The surface this binder covers is a helix and a neighboring strand on a putative bacterial pterin-4-alpha-carbinolamine dehydratase, together with the adjoining loops. The binder, an 81-residue miniprotein, meets that surface with a helix and strands of its own.

Target sequence: MAPSPLSPAEVESRLAGLDGWSLVEGKLHRELGFADFNEAFGFMARAALAAERLDHHPDWSNSWNTVTVDIVSHAAGGVTETCFALATRMSELAGGASARP

Starting binder: SDDDDDDEDAYEAKLEKLEAKMEKFGQNLANLARALGLSDEDISVKMTQESDDDDDGRTLRITVEANLGGLRVTKTFTVRG

Backbone model:
Amino acid sequence: MAPSPLSPAEVESRLAGLDGWSLVEGKLHRELGFADFNEAFGFMARAALAAERLDHHPDWSNSWNTVTVDIVSHAAGGVTETCFALATRMSELAGGASARP
Amino acid sequence: SDDDDDDEDAYEAKLEKLEAKMEKFGQNLANLARALGLSDEDISVKMTQESDDDDDGRTLRITVEANLGGLRVTKTFTVRG
């Protein structure tokens, strides 16, 4: 059975527990700041592997030291459990050591 | 399992090699920008990722489209599991 998107209430509840992420145009959205390009791109490399392990990939880009991420399931037509799993992994990878003001 | 033919261990090793290759590519982009007289602030990247799981197993493709002050560089990384 194809995964079903989470309800709007479930999405808002899960977002309340996930610092830095928001819902923008129906997608989980975050902008992550790093010390420089190498730190930002290194994060993207590690996060791409996490996405592969979850079999779910984000839409994302980098500009200098900033990574912009959008996560949604096109197959489900919305945000799913897996979207939140990926967002959680990205937050763990970005941790205090990787994202400094 | 710790035998010779653990597919999860082999695939994980390939992903670790891919991570290292991507990190080197990022360093090369920064070095190229400096050689062109640009700063790191002139680098931007779009990354796309596709996985196919069909006839011959799994193929991961990661495409990095970099822009260095107007110069476009594209690199595709492929891993087959």

The structures and binding effects here are all model predictions, and experiments might show something different. Each step makes a swap in the binder and compares the result with the template, the best design up to that point.

Problem: What is the predicted effect of E19L on binding?

Solution: Neutral. On the binder's first helix, E19 rests against the target's R46 and L49. Leucine keeps the contact with R46 and exchanges L49 for A45. Giving up the charge for a hydrophobic side chain seems to be an even trade, and the template stays as it is.

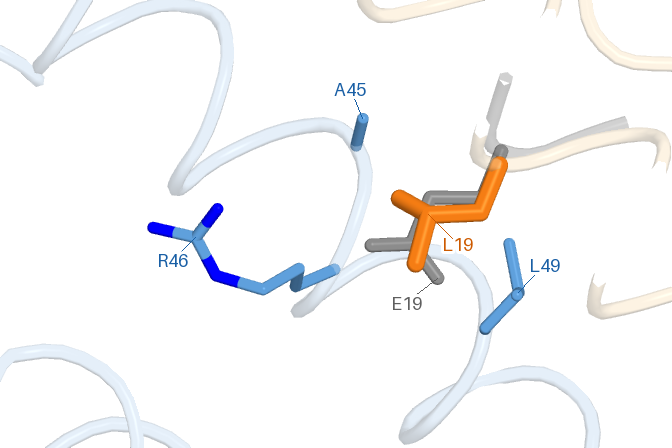
E19L beside the target's A45, R46 and L49, with the old side chain in gray, the new one in orange and target residues in blue. Only one of the repeated predictions is pictured each time, with dashes for its possible hydrogen bonds; the discussion ignores those that don't recur across predictions.

Problem: How would S44Q change the binder's engagement with the target?

Solution: It leaves predicted engagement about the same. S44, on the binder's first strand, only grazes the target's N62 and S63. The longer glutamine settles against S63, but this added contact apparently counts for little, so serine remains.

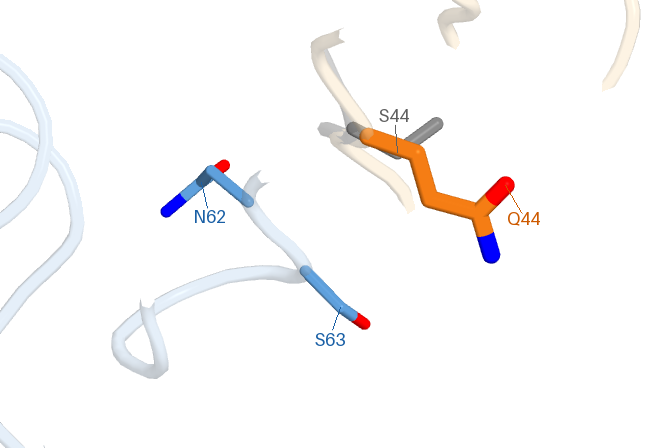
S44Q with the target's N62 and S63.

Problem: Would Q49M be considered an affinity-maturing change?

Solution: Yes, predicted affinity rises by a large margin. Farther along the first strand, Q49 lies against the target's A48 and H57 and hydrogen-bonds to the backbone of A48. Methionine gives up that bond, keeps both neighbors and also reaches the target's A51. Nearby, the binder's K46 gains a salt bridge to the target's D59, and the binder's S51 gains a hydrogen bond to H57.

A patch lined with alanine methyl groups and a histidine ring probably suits a nonpolar side chain better than an amide, which may let the whole strand sit more snugly. The Q49M design becomes the template.

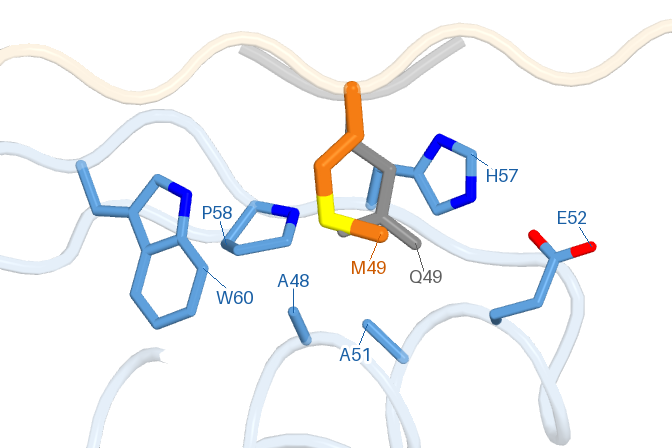
Q49M among the target's A48, A51, E52, H57, P58 and W60.

Problem: Is the E41K variant predicted to bind the target more strongly?

Solution: Yes, it appears to bind more strongly. This position is in the binder loop leading into the first strand, and both glutamate and lysine lie against the target's W64. The contacts therefore do not explain the gain, although a lysine's long chain and positive tip generally pair well with a tryptophan ring. The template now carries Q49M+E41K.

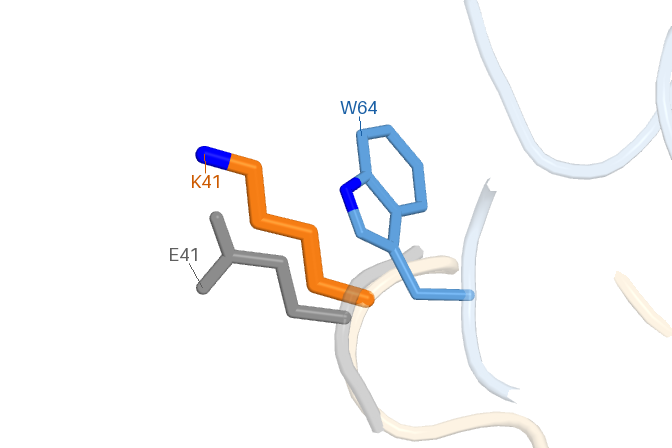
E41K next to the target's W64.

Problem: Does M49I help or hurt predicted binding?

Solution: Neither. In the template, the binder's M49 touches the target's A48, A51 and H57 and makes a backbone hydrogen bond to H57. Isoleucine preserves that bond and exchanges A51 for the target's W60, while the binder's L15 picks up the target's R53. Hydrophobic character seems to matter more here than exact shape. Methionine is retained.

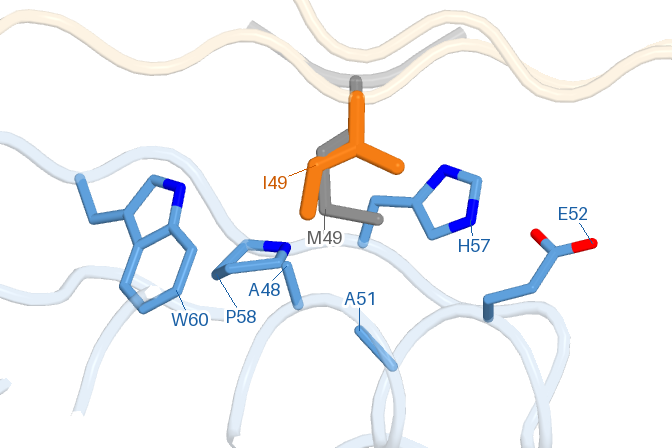
M49I among the target's A48, A51, E52, H57, P58 and W60.

Problem: What does M47F do to predicted binding?

Solution: Negative, and strongly so. M47, in the middle of the binder's first strand, nestles among the target's F41, M44 and W60, with a backbone hydrogen bond to W60. Phenylalanine touches the same residues and adds A48, but the hydrogen bond disappears. A rigid ring likely cannot fit where flexible methionine does without displacing the strand. The swap is dropped.

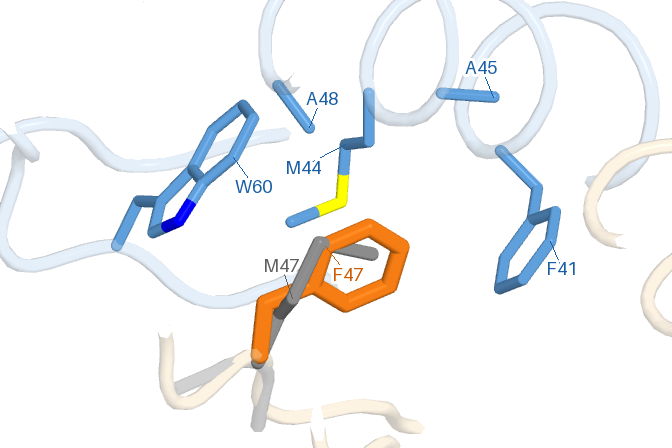
M47F with the target's F41, M44, A45, A48 and W60.

Problem: How would L60T alter the binder's hold on the target?

Solution: It weakens the predicted hold. L60, on the binder's second strand, leans on the target's E52. Threonine keeps that contact and adds a hydrogen bond to it, and the binder's R58 comes to rest against the target's D55. However, the binder's L15 loses touch with E52. The new polar bond apparently fails to repay the loss of leucine's nonpolar bulk, so L60 stays.

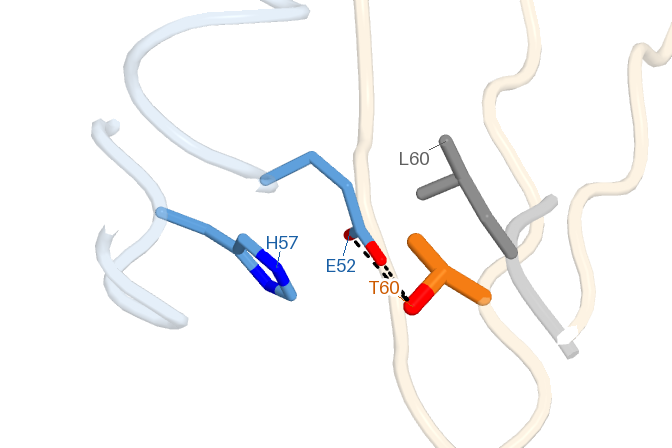
L60T near the target's E52 and H57.

Problem: Would R58E count as affinity maturation?

Solution: No, it erodes predicted affinity. R58, also on the binder's second strand, forms salt bridges with the target's E52 and D55. Glutamate removes them and brings its own negative charge close to E52. Replacing attraction with repulsion is the likely cause, and the template keeps arginine.

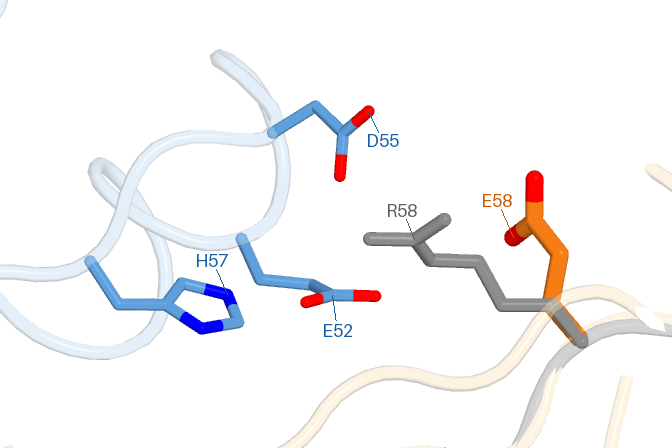
R58E with the target's E52, D55 and H57.

Problem: Is the S44Y variant expected to bind more tightly?

Solution: No, it appears to bind more weakly. Where the binder's serine hardly meets the target, tyrosine spreads across the target's S61, N62 and S63. The extra contact does not itself explain the decline. Since glutamine is tolerated, a bulky ring may simply be a poor match for this polar stretch of strand. Serine stays.

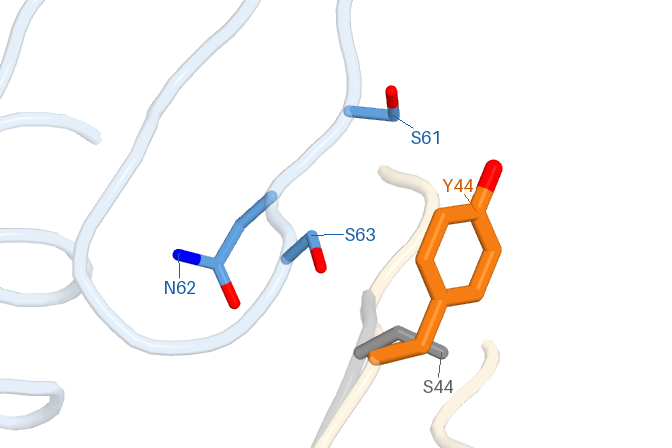
S44Y alongside the target's S61, N62 and S63.

Problem: Does Y11G help or hurt in the model?

Solution: It hurts. Y11, early in the binder's first helix, hydrogen-bonds to the target's E52, whereas glycine makes no lasting contact with the target. Glycine also tends to destabilize helices, so both the missing bond and a looser helix could contribute. The tyrosine is kept.

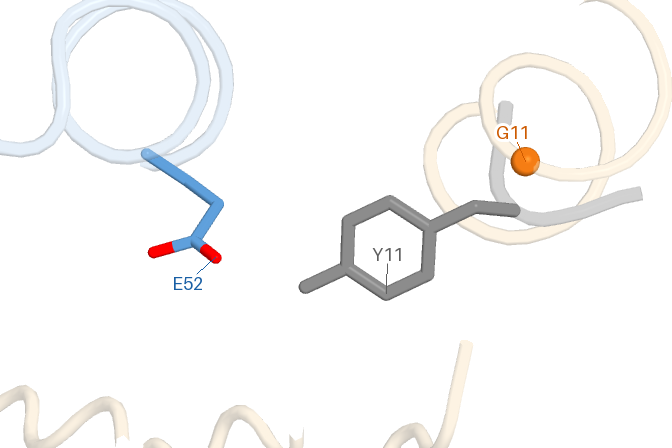
Y11G near the target's E52.

Problem: What is the effect of M47W on modelled binding?

Solution: Negative, by a wide margin. Tryptophan keeps methionine's contacts with the target's F41, M44 and W60, reaches A45 and hydrogen-bonds to N62. Yet the backbone bond to W60 goes, as it does with phenylalanine. The binder's K46 also loses its salt bridge to the target's D59, and the binder's M49 loses its backbone bond to the target's H57.

Losses spreading along the strand suggest that a large ring pries it out of place. M47 remains in the template.

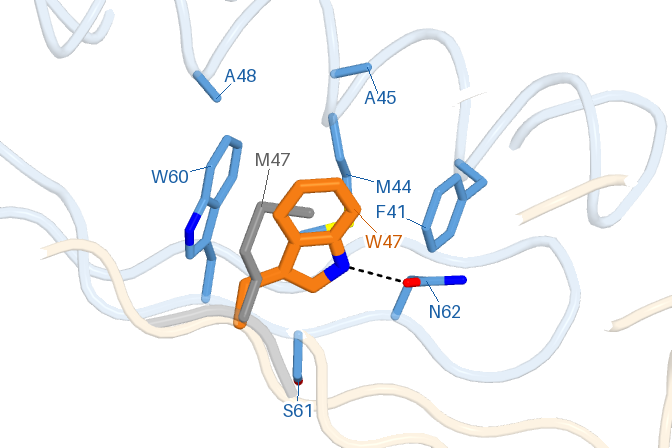
M47W among the target's F41, M44, A45, A48, W60, S61 and N62.

Problem: How would S44A change engagement with the target?

Solution: It leaves computed engagement essentially unchanged. Like serine, alanine only brushes the target's N62 and S63, so the serine hydroxyl seems dispensable. Taken with glutamine and tyrosine, this suggests a binder position that contributes little but has limited tolerance for bulk. The template is unchanged.

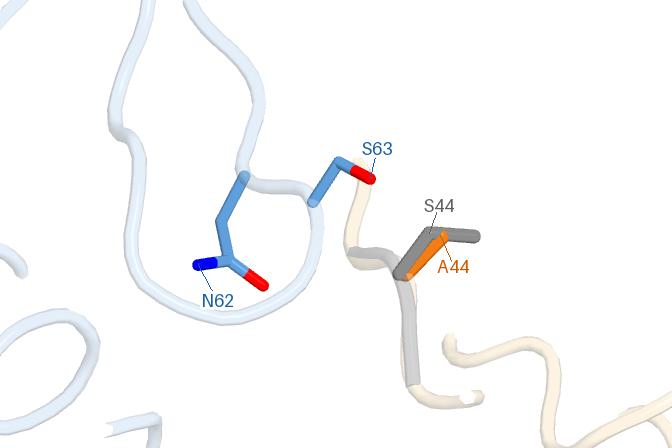
S44A with the target's N62 and S63.

Problem: Would M22F be an affinity-maturing swap?

Solution: No, predicted affinity falls. M22, on the binder's first helix, sits against the target's A45, and so does phenylalanine. The binder's S44 gains a contact with the target's S63, but the binder's E23 loses its salt bridge to the target's R46. The stiffer ring may nudge the helix enough to break that neighboring pair. Methionine stays.

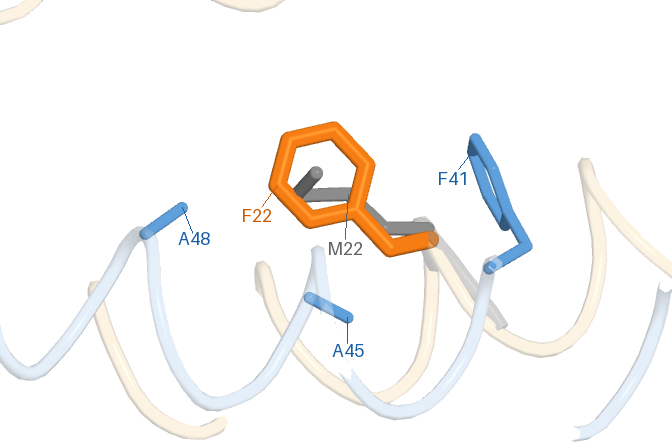
M22F near the target's F41, A45 and A48.

Problem: Is the V64F variant predicted to bind more strongly?

Solution: No, it appears to bind far more weakly. Valine and phenylalanine both reach from the binder's second strand to the target's F41, and the differences show up on the first strand. The binder's M47 gains contact with the target's A48, but loses F41 and its backbone bond to the target's W60. The salt bridge from the binder's K46 to the target's D59 also breaks. The ring probably crowds M47 out of its seat, and valine is retained.

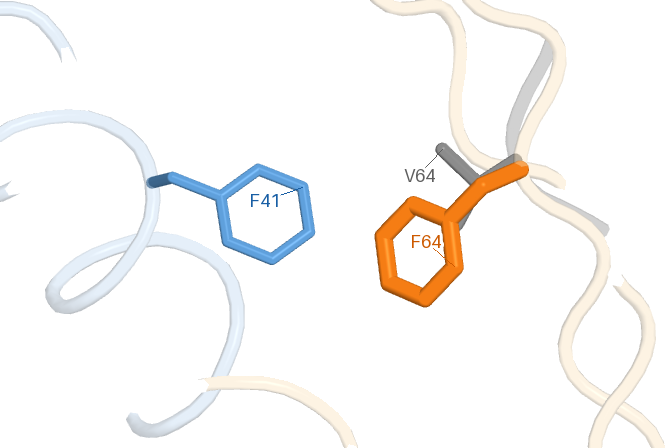
V64F against the target's F41.

Problem: Does E19I help or hurt the predicted interaction?

Solution: It hurts. Isoleucine keeps glutamate's contacts with the target's R46 and L49 and adds A45, so the contacts offer no clear reason. Because leucine is tolerated here, lost charge alone is an unlikely cause. Isoleucine branches right next to the backbone, which may sit less comfortably in the binder's helix. E19 stays.

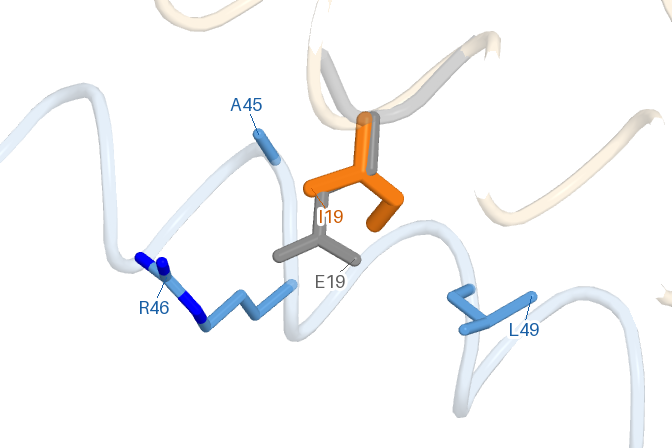
E19I with the target's A45, R46 and L49.

Problem: What is the predicted effect of E19S?

Solution: Neutral. The short serine still touches the target's L49 but no longer reaches R46. With both leucine and serine matching glutamate, this helix position seems to need neither charge nor length, and the isoleucine result looks more like a matter of shape. The template keeps glutamate.

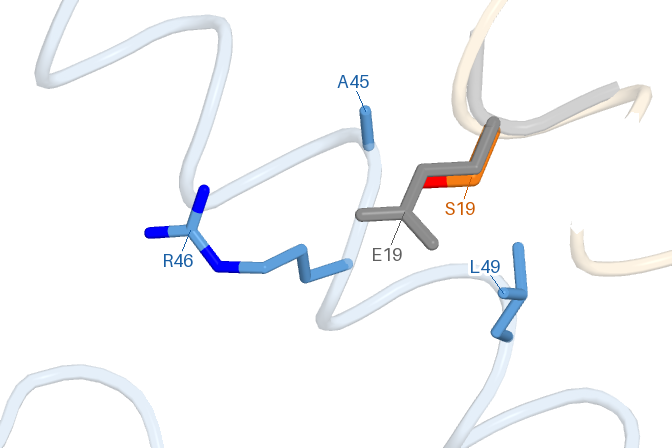
E19S with the target's A45, R46 and L49.

Problem: How would L15I affect the binder's engagement?

Solution: It weakens predicted engagement. From the binder's first helix, L15 spans the target's L49 and E52, while isoleucine reaches only L49. The two side chains have the same atoms, so the different branching and the lost reach to E52 are the probable explanation. Leucine is kept.

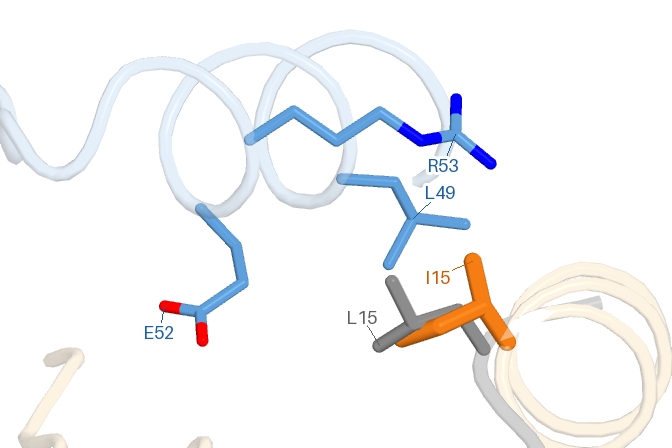
L15I near the target's L49, E52 and R53.

Problem: Would D9A be considered affinity-maturing?

Solution: No, predicted affinity stays flat. Near the start of the binder's first helix, neither aspartate nor alanine makes a persistent contact with the target, so there is presumably little to gain or lose. The swap is not carried forward.

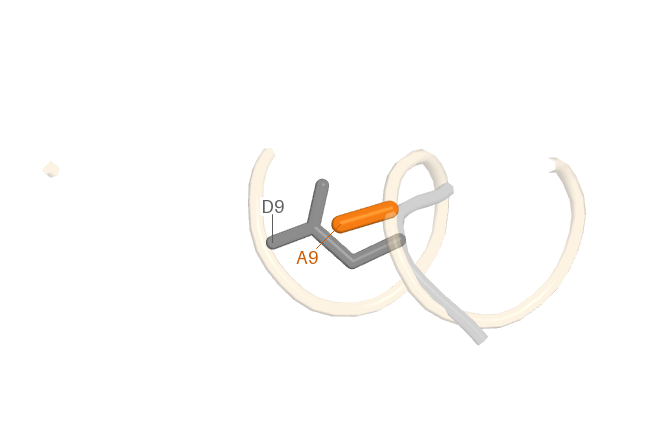
D9A, with no target residue close enough to be drawn.

The best design overall is Q49M+E41K. It is predicted to bind far better than the starting binder, and its interface is modelled with confidence.

Final binder: SDDDDDDEDAYEAKLEKLEAKMEKFGQNLANLARALGLSDKDISVKMTMESDDDDDGRTLRITVEANLGGLRVTKTFTVRG

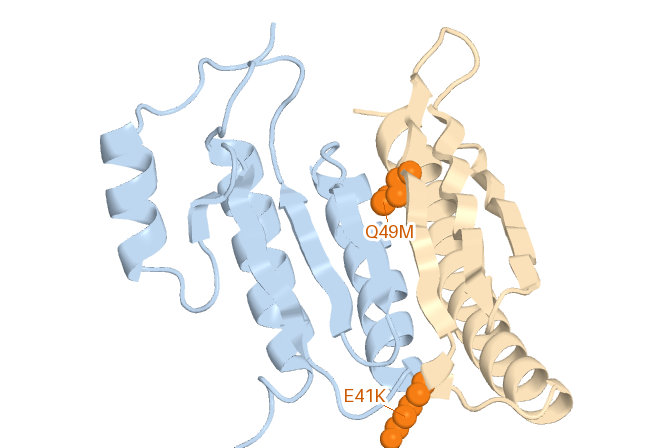
The whole final complex, with the target in pale blue, the binder in pale orange and the side chains that differ from the start as orange spheres.

For this target, the predictions favor a binder strand lying closely along the target's own. The binder's I43 and V45 pair backbone to backbone with the target's W64 and N62, and its M47 and M49 continue the hydrogen bonding to the target's W60 and H57. Along that strand, the model prefers flexible methionine at 47 and a hydrophobic residue, methionine or isoleucine, at 49. It favors a compact valine at binder position 64, beside the target's F41, and lysine over glutamate at binder position 41, beside the target's W64.

Around the target's acidic E52 and D55, the predictions favor a positive arginine at binder position 58, a hydrogen-bonding tyrosine at 11, and leucines at 15 and 60. The salt bridges from the binder's E23 and K46 to the target's R46 and D59 also look worth preserving, though neither is tested by a direct swap. Binder positions 9, 19 and 44 allow some variation.

The predictions argue against aromatic rings at binder positions 47 and 64 above all, and also at 22 and 44. They likewise disfavor glutamate at 58, glycine at 11, isoleucine at 15 or 19, and threonine at 60. An added contact appears to be worth little on this surface if it costs the first strand its backbone hydrogen bonds.